Researcher: The surface this nanobody covers is a group of helices and an N-terminal loop on a bacterial Sel1 repeat family protein.

The target is MPHNLAALFYSPDGIAPDQGLWITTMTQASIAGSARASFILAEHYHKTDPIQAAEFLEKAKEQNYEKFDHRFYQEIVALRERMGG

The starting nanobody is QVQLQESGGGLVQAGSSLRLACAATGSFRYILEMGWYRQAPGKQRGMVAIIYIGGSTFYADSVKGRFTISRDNAKNTVYLQMNSLKPEDTATYYCHANVFLNAGGVIVEYDYWGQGTQVTVSS

Structure prediction before any mutation:
């Protein structure tokens, strides 16, 4: 069965939504090398934990280096500017 | 595996409003971001508005205060409410999504684009 509609809000036990499930998935993907996951975490934390957000944003930039995606790089730059840089 | 279907474009007078919609269908694990880009003839495709999985939004400076992106997660649909339209907003508007898929037990990411919807704003 496809995961397309239920995945954003479904918890494994189907009761209280685990608002952190996608954060956990992004964290594991960031560790595994996903530049997009690192960017998503930076965007999520930039107002509440700007030091951690800056670390994730730099990680996203480093991870995007070898298989450079220009449009994604523009998102990285725009987030840095929103964070007061 | 993922299709984006846009609707809501048209021809309007300056100062009018339009509402675009983009529905995502198919197989995916997460929609990390969804949004709108636009391209006028002879110009490069540029970002208009993005909504991220956590709910926060980001806008191009040229549309701030006039355009609002919103999301209905039950329908995997994003909307772009475009108010106070100007002739400079004339463009083809493309829906974009970046998604995580589960492909053979591995999570991979892909970008998907809609076919575009025309918005024309006359003086």
């Amino acid at each position: 069965m496809p995961h397309n509609l239920a995945a954003l809000f479904y918890s494994p036990d189907g009761i209280a939504p685990d608002q952190g499930l996608w954060i956990t998935t992004m964290t594991q993907a960031s560790i595994a090398g996903s530049a997009r996951a690192s960017f998503i975490l930076a965007e999520h934390y930039h107002k509440t934990d700007p030091i951690q957000a800056a670390e994730f944003l730099e990680k996203a930039k480093e991870q995007n280096y070898e298989k450079f995606d220009h449009r994604f790089y523009q998102e990285i730059v725009a987030l840095r500017e929103r964070m007061g840089g | 595996q993922v299709q984006l279907q846009e609707s809501g474009g048209g021809l309007v007078q300056a100062g009018s409003s339009l509402r675009l919609a983009c529905a995502a269908t198919g197989s995916f694990r997460y929609i990390l971001e969804m949004g709108w880009y636009r391209q006028a003839p002879g110009k490069q495709r540029g970002m208009v508005a993005i909504i991220y999985i956590g709910g926060s939004t980001f806008y191009a400076d040229s549309v701030k205060g006039r355009f609002t992106i919103s999301r209905d997660n039950a329908k995997n649909t994003v909307y772009l409410q475009m108010n106070s339209l100007k002739p400079e907003d004339t463009a083809t508007y493309y829906c974009h999504a970046n998604v995580f898929l589960n492909a053979g037990g591995v999570i991979v990411e892909y970008d998907y684009w809609g076919q575009g919807t025309q918005v024309t704003v006359s003086s």

How do they meet?

Modeller: All structures and binding effects here are computed rather than measured, so they may be mistaken. The binder's Tyr30, Leu32, Ile53 and Phe100 cover a hydrophobic patch that includes target Leu8, Trp22, Met26 and Ile40. Alongside, binder side chains form salt bridges or hydrogen bonds with target Arg36, Glu43, Arg71 and Glu75. Each mutant is built on the best nanobody so far, the reference, and compared with it.

Researcher: Would you call Tyr30Phe/Gly54Leu a stronger or weaker binder?

Modeller: Weaker, by prediction. In CDR1, losing the hydroxyl removes a hydrogen bond to target Thr25, and the ring leaves target Ala7 and Leu8 for Met26. In CDR2, Leu54 reaches target Trp22, Ile40, Glu43 and His44, but the binder shifts and its Ile53 loses target Trp22.

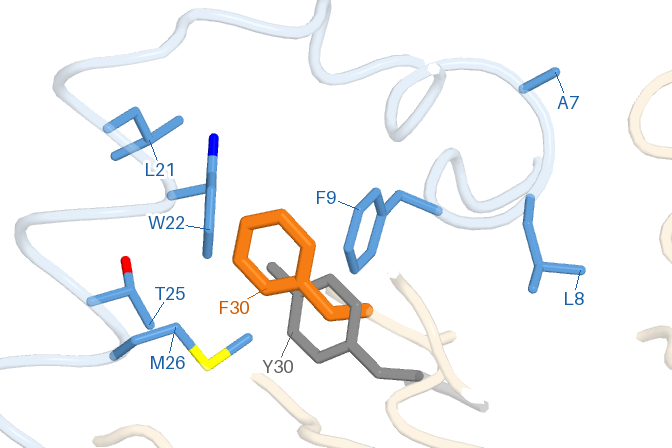
Tyr30Phe, with the old side chain gray and the new one orange, near target Trp22, Thr25 and Met26 in blue. These views use one predicted model apiece and draw its polar contacts as dashes; a bond that most other predictions lack is treated as absent in the text.

Researcher: Is Arg29Leu/Tyr30Phe a gain or a loss for binding?

Modeller: A large predicted loss. Binder Arg29 only brushes the target, while Tyr30 again gives up its hydrogen-bonding hydroxyl. No reliable placement emerges to show which edit matters.

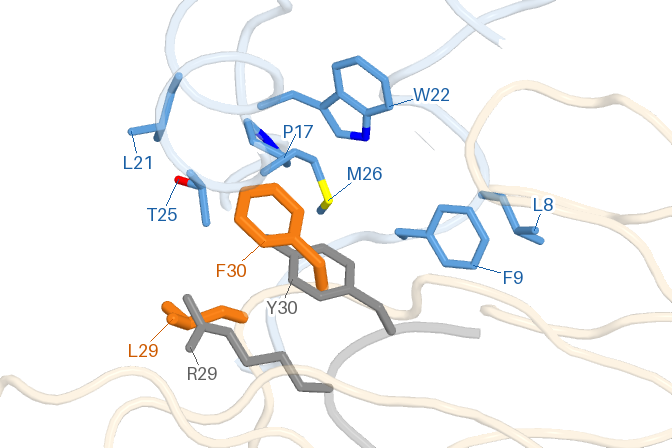
Arg29Leu/Tyr30Phe near target Leu8, Leu21, Trp22 and Thr25.

Researcher: Does Tyr30Trp/Phe58Pro bind less or more avidly than the reference?

Modeller: Less avidly, as modelled, with an uncertain pose. Tryptophan may crowd the tyrosine's site by target Trp22, and proline removes a CDR2 ring that rests on target Ala78 and Arg82.

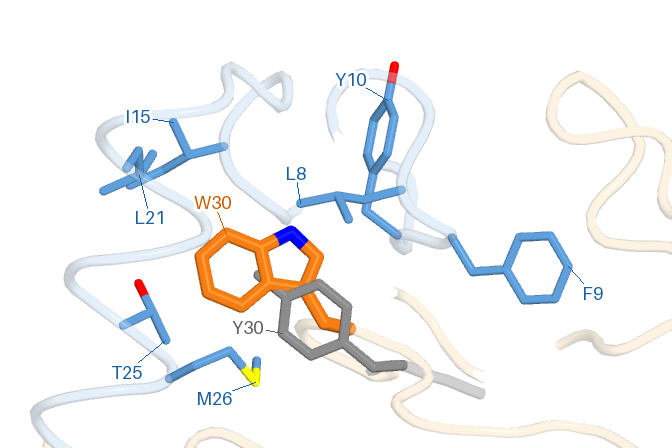
Tyr30Trp near target Leu8, Phe9, Leu21 and Met26.

Researcher: Say whether Gly26Asn/Ser27Asn hurts or helps binding.

Modeller: It is predicted to hurt badly, leaving no dependable pose. Binder Gly26 only grazes target Asn4 and Ser27 has no lasting partner, so the contacts don't explain it.

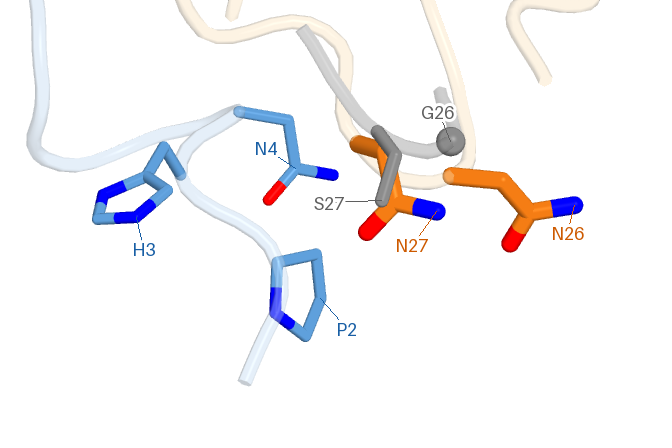
Gly26Asn/Ser27Asn, overlaid on the reference pose, near target Pro2, His3 and Asn4.

Researcher: Does Gly26Phe/Ile50Val leave binding better or worse?

Modeller: Far worse in the prediction, with the placement unresolved. Valine shortens a side chain lying against target Glu75, and replacing glycine may restrict the bend of CDR1.

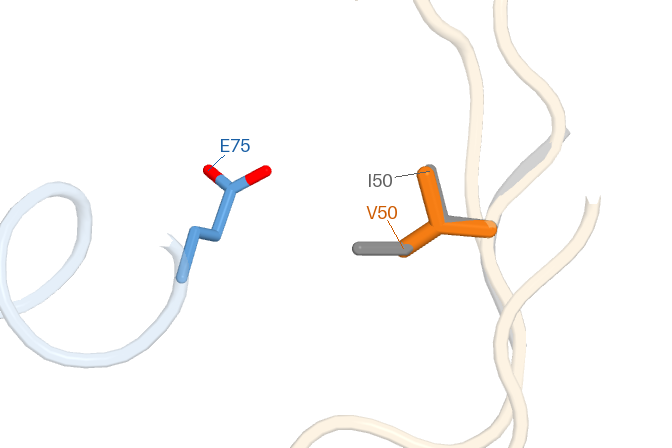
Ile50Val, overlaid on the reference pose, beside target Glu75.

Researcher: What verdict would you give Tyr52Asp/Thr57Ser?

Modeller: Very unfavourable; predicted binding drops and no clear pose forms. Binder Tyr52 lies against target Phe39 and Glu43 and hydrogen-bonds to Glu75. Aspartate removes the ring and probably repels those glutamates. Binder Thr57 has little contact to lose.

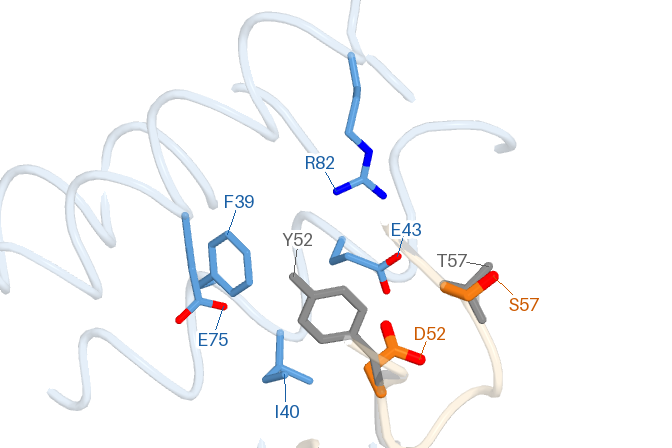
Tyr52Asp/Thr57Ser, overlaid on the reference pose, near target Phe39, Glu43, Glu75 and Arg82.

Researcher: Would Arg29Pro/Glu33Ser make a stronger or weaker binder?

Modeller: Much weaker, as computed, without a trustworthy placement. Serine cannot keep Glu33's salt bridge to target Arg36, and proline may distort CDR1.

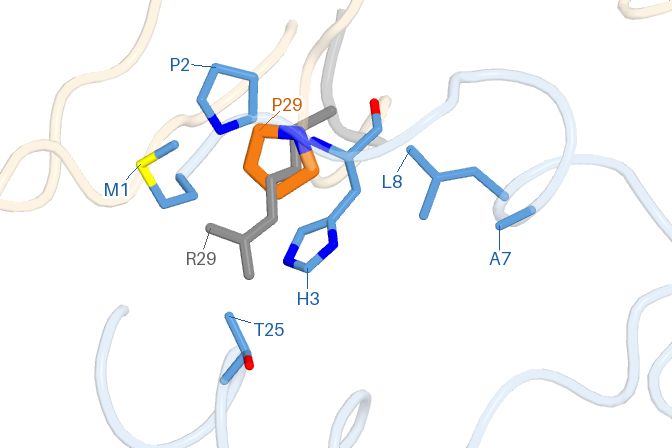
Arg29Pro near target His3, Ala7, Leu8 and Thr25.

Researcher: Is Leu32Arg/Ile53Val a gain or a loss, in your view?

Modeller: A heavy predicted loss, with no settled pose. Binder Leu32 sits against target Met26, Arg36 and Ile40, where arginine would probably bury a positive charge beside another. Valine also trims the side chain touching target Leu8 and Trp22.

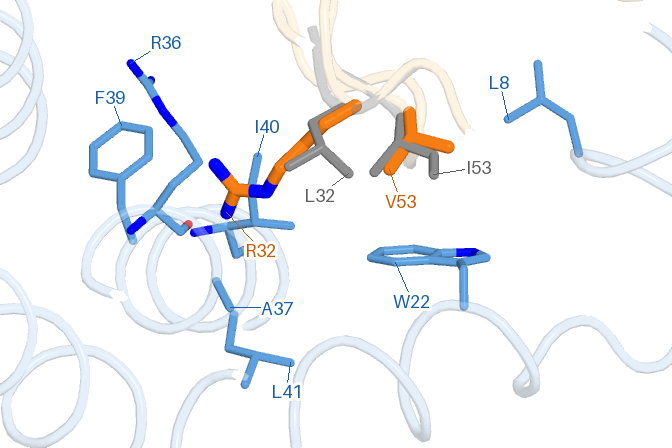
Leu32Arg/Ile53Val, overlaid on the reference pose, near target Leu8, Trp22, Arg36 and Ile40.

Researcher: Does Gly26Phe/Ile31Leu bind less or more avidly?

Modeller: Far less avidly, the prediction says, and it cannot be placed reliably. Both CDR1 residues hardly meet the target. Every mutant replacing Gly26 fares poorly, hinting that the loop needs its flexibility, though none changes it alone.

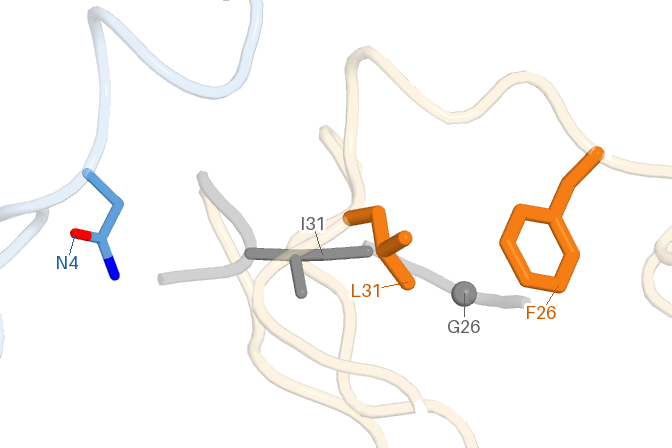
Gly26Phe/Ile31Leu with target Asn4.

Researcher: Does Tyr30Phe/Ile53Pro hurt or help?

Modeller: It helps predicted binding, and becomes the reference. The binder shifts, and Phe30 trades the hydrogen bond for a largely hydrophobic seat among target Phe9, Leu21, Trp22, Thr25 and Met26. Pro53 keeps target Leu8 and exchanges Trp22 for Phe9 and Ile40, while binder Arg29 gains target Leu21. Since Tyr30Phe also appears in weaker mutants, its value probably depends on the accompanying edit.

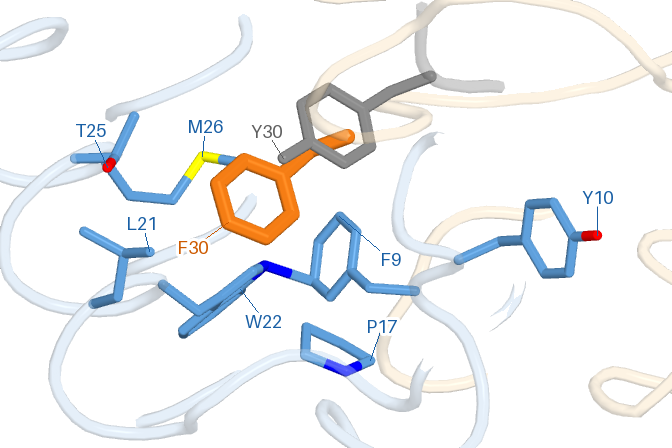
Tyr30Phe among target Phe9, Leu21, Trp22, Thr25 and Met26.

Researcher: Is binding better or worse with Arg29Asp/Pro53Ile?

Modeller: Far worse, as modelled. Asp29 loses target Leu21, and the restored Ile53 regains target Trp22 but leaves Phe9. The binder moves, breaking the hydrogen bond from its framework Tyr37 to target Arg71. That fits a useful role for proline without isolating it.

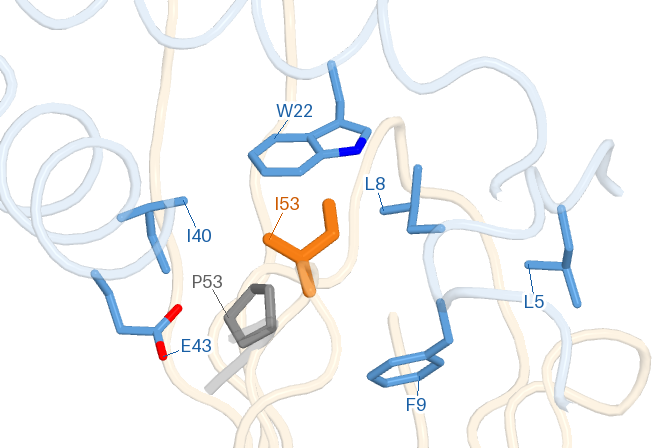
Pro53Ile near target Leu8, Phe9, Trp22 and Ile40.

Researcher: What is your verdict on Thr57Trp/Ile107Leu?

Modeller: Unfavourable; predicted binding goes down. Trp57 keeps the backbone hydrogen bond to target Arg82, and Leu107 in CDR3 still touches target Thr25. Binder Phe100 loses that threonine, but the contacts offer little explanation.

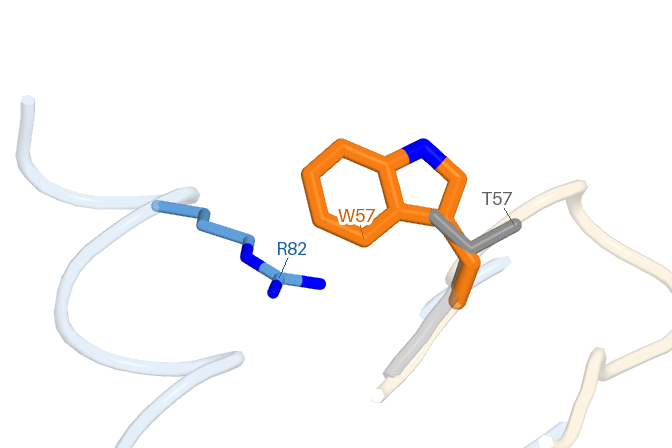
Thr57Trp beside target Arg82.

Researcher: With Leu32Val/Tyr52Glu, is the binder stronger or weaker?

Modeller: Much weaker, by prediction. The shorter Val32 keeps target Ile40 but misses Met26. Glu52 gives up the tyrosine's contacts with target Phe39 and Glu75 and sits near target Glu43, where like charges probably repel.

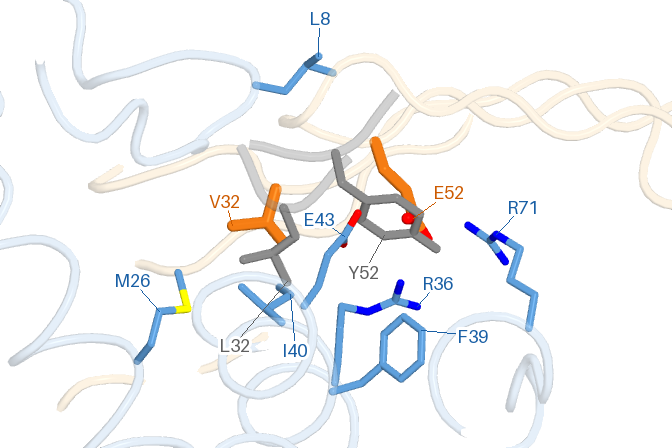
Leu32Val/Tyr52Glu near target Met26, Phe39, Ile40 and Glu43.

Researcher: Would you count Arg29Ser/Phe58His as a gain or a loss?

Modeller: A large computed loss. Ser29 no longer reaches target Leu21. In the reference, Phe58 spans target Phe39, Glu75, Ala78 and Arg82; the smaller, more polar histidine keeps only Glu75. The pose changes, and binder residues 54 to 56 lose their backbone hydrogen bonds to target Glu43.

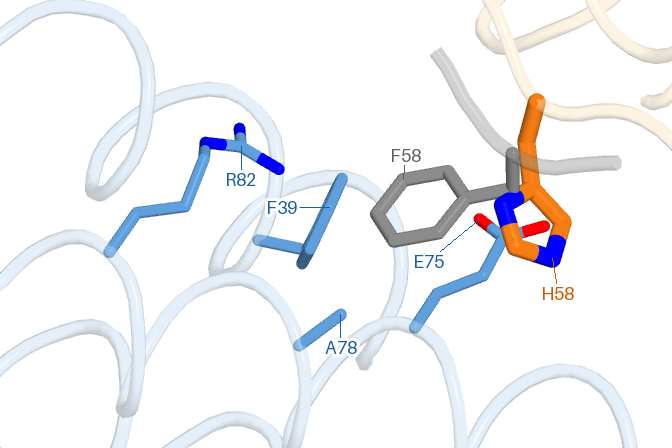
Phe58His near target Phe39, Glu75, Ala78 and Arg82.

Researcher: Would Arg29Lys/Gly54Arg bind less or more avidly?

Modeller: Far less avidly in the prediction, with no convincing pose. Lysine preserves the charge at 29. Binder Gly54 is close enough for its backbone to hydrogen-bond to target Glu43, and arginine may fit poorly there despite its complementary charge.

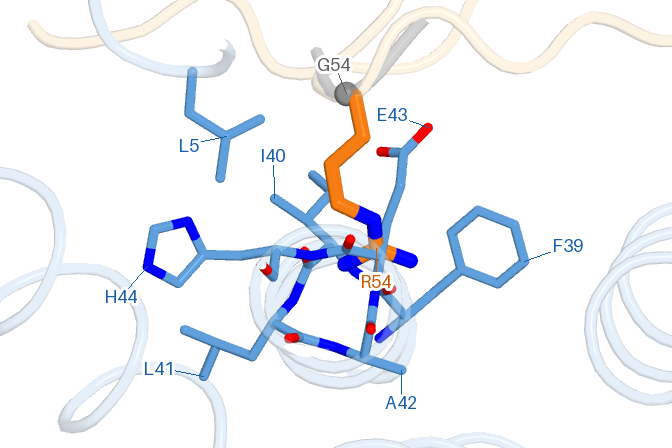
Gly54Arg, overlaid on the reference pose, near target Leu5, Glu43 and His44.

Researcher: Say whether Tyr52Asn/Asn98Leu hurts or helps.

Modeller: It is expected to hurt greatly, and the placement is uncertain. Binder Asn98 only skims target Arg36. Asparagine at 52 adds no charge, so losing the ring against target Phe39 and Glu75 may be costly in itself.

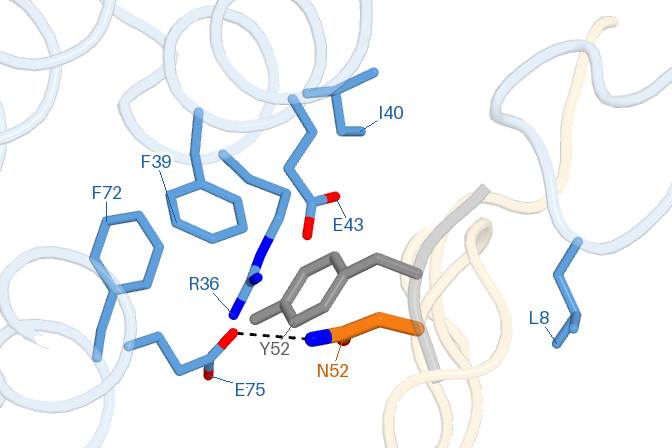
Tyr52Asn near target Arg36, Phe39, Ile40 and Glu75.

Researcher: Does Gly54Leu/Phe100Leu leave binding better or worse?

Modeller: Better, as predicted, and it becomes the reference. Leu54 lies against target Leu5, Glu43 and His44, while the backbone hydrogen bonds from binder residues 54 to 56 to that glutamate disappear. In CDR3, Leu100 keeps target Met26 and Ala29 but loses Thr25. Binder Leu32 gains target Arg36, and binder Tyr52 gains target Ile40. The added packing may outweigh the lost bonds, though Gly54Leu also appears in a weaker mutant lacking Pro53 and Leu100, so context seems to matter.

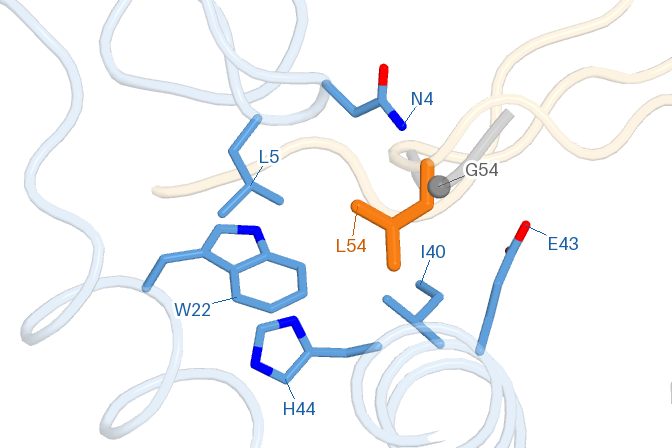
Gly54Leu near target Leu5, Glu43 and His44.

Researcher: How would you judge Leu54Glu/Ser56Arg?

Modeller: Very unfavourable; modelled binding falls sharply. Glu54 replaces the leucine's packing with a negative charge near target Glu43. Arg56 loses serine's hydrogen bond to that glutamate and approaches target Arg82. Both probably meet repulsion, and the binder shifts, taking its Tyr52 off target Phe39 and Ile40.

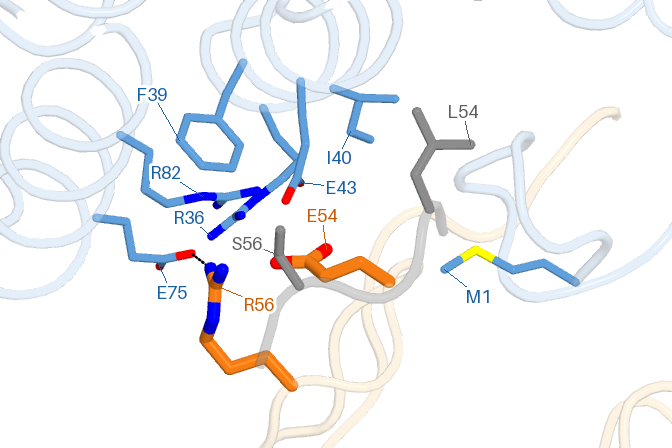
Leu54Glu/Ser56Arg near target Phe39, Glu43 and Arg82.

Researcher: Would Arg29Leu/Val106Gly be stronger or weaker?

Modeller: Neither; predicted binding is comparable, so the reference stays. Leu29 loses target Leu21, and binder position 106 has no steady contact either way. A shift brings binder Met34 onto target Leu8 and binder Ile51 onto target Phe9, perhaps compensating.

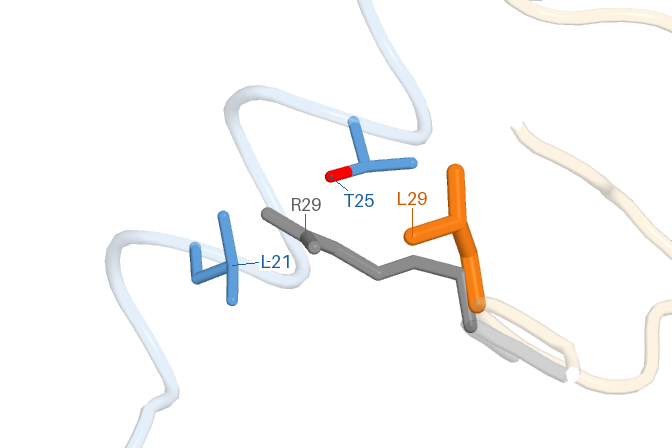
Arg29Leu near target Leu21 and Thr25.

Researcher: Which design is best overall?

Modeller: The one carrying Tyr30Phe/Ile53Pro/Gly54Leu/Phe100Leu. It is predicted to bind far better than the start, with moderate confidence in its interface.

Its sequence is QVQLQESGGGLVQAGSSLRLACAATGSFRFILEMGWYRQAPGKQRGMVAIIYPLGSTFYADSVKGRFTISRDNAKNTVYLQMNSLKPEDTATYYCHANVLLNAGGVIVEYDYWGQGTQVTVSS

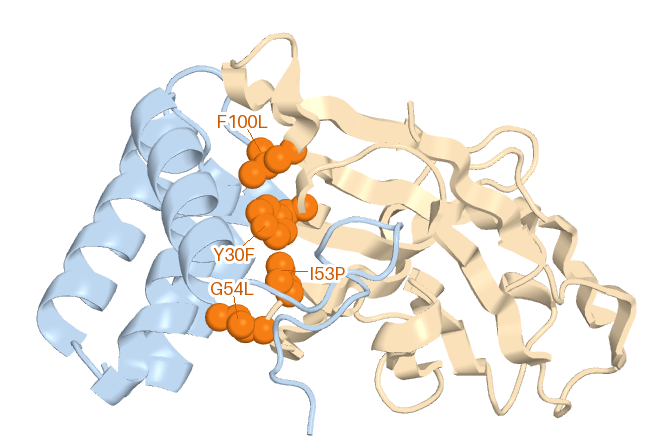
The whole final complex, with the target pale blue, the binder pale orange and the side chains that differ from the start as orange spheres.

Researcher: What does this target want from a binder?

Modeller: The predictions favour nonpolar side chains over the hydrophobic patch: phenylalanine at 30 by target Trp22, leucine at 32 spanning target Met26 and Ile40, compact proline at 53, and leucines at 54 and 100. Beside them, they favour aromatic Tyr52 and Phe58 against target Phe39 and Glu75. Target charges get polar partners, with binder Glu33 bridging target Arg36 and Arg71, binder Tyr37 bonding to target Arg71, and binder Ser56 to target Glu43.

They disfavour acids at binder positions 52 and 54, arginine at 32, 54 or 56, replacing Tyr52 or Phe58 with smaller residues, and giving Gly26 a side chain. Because the edits come in pairs, these preferences are inferred from combinations.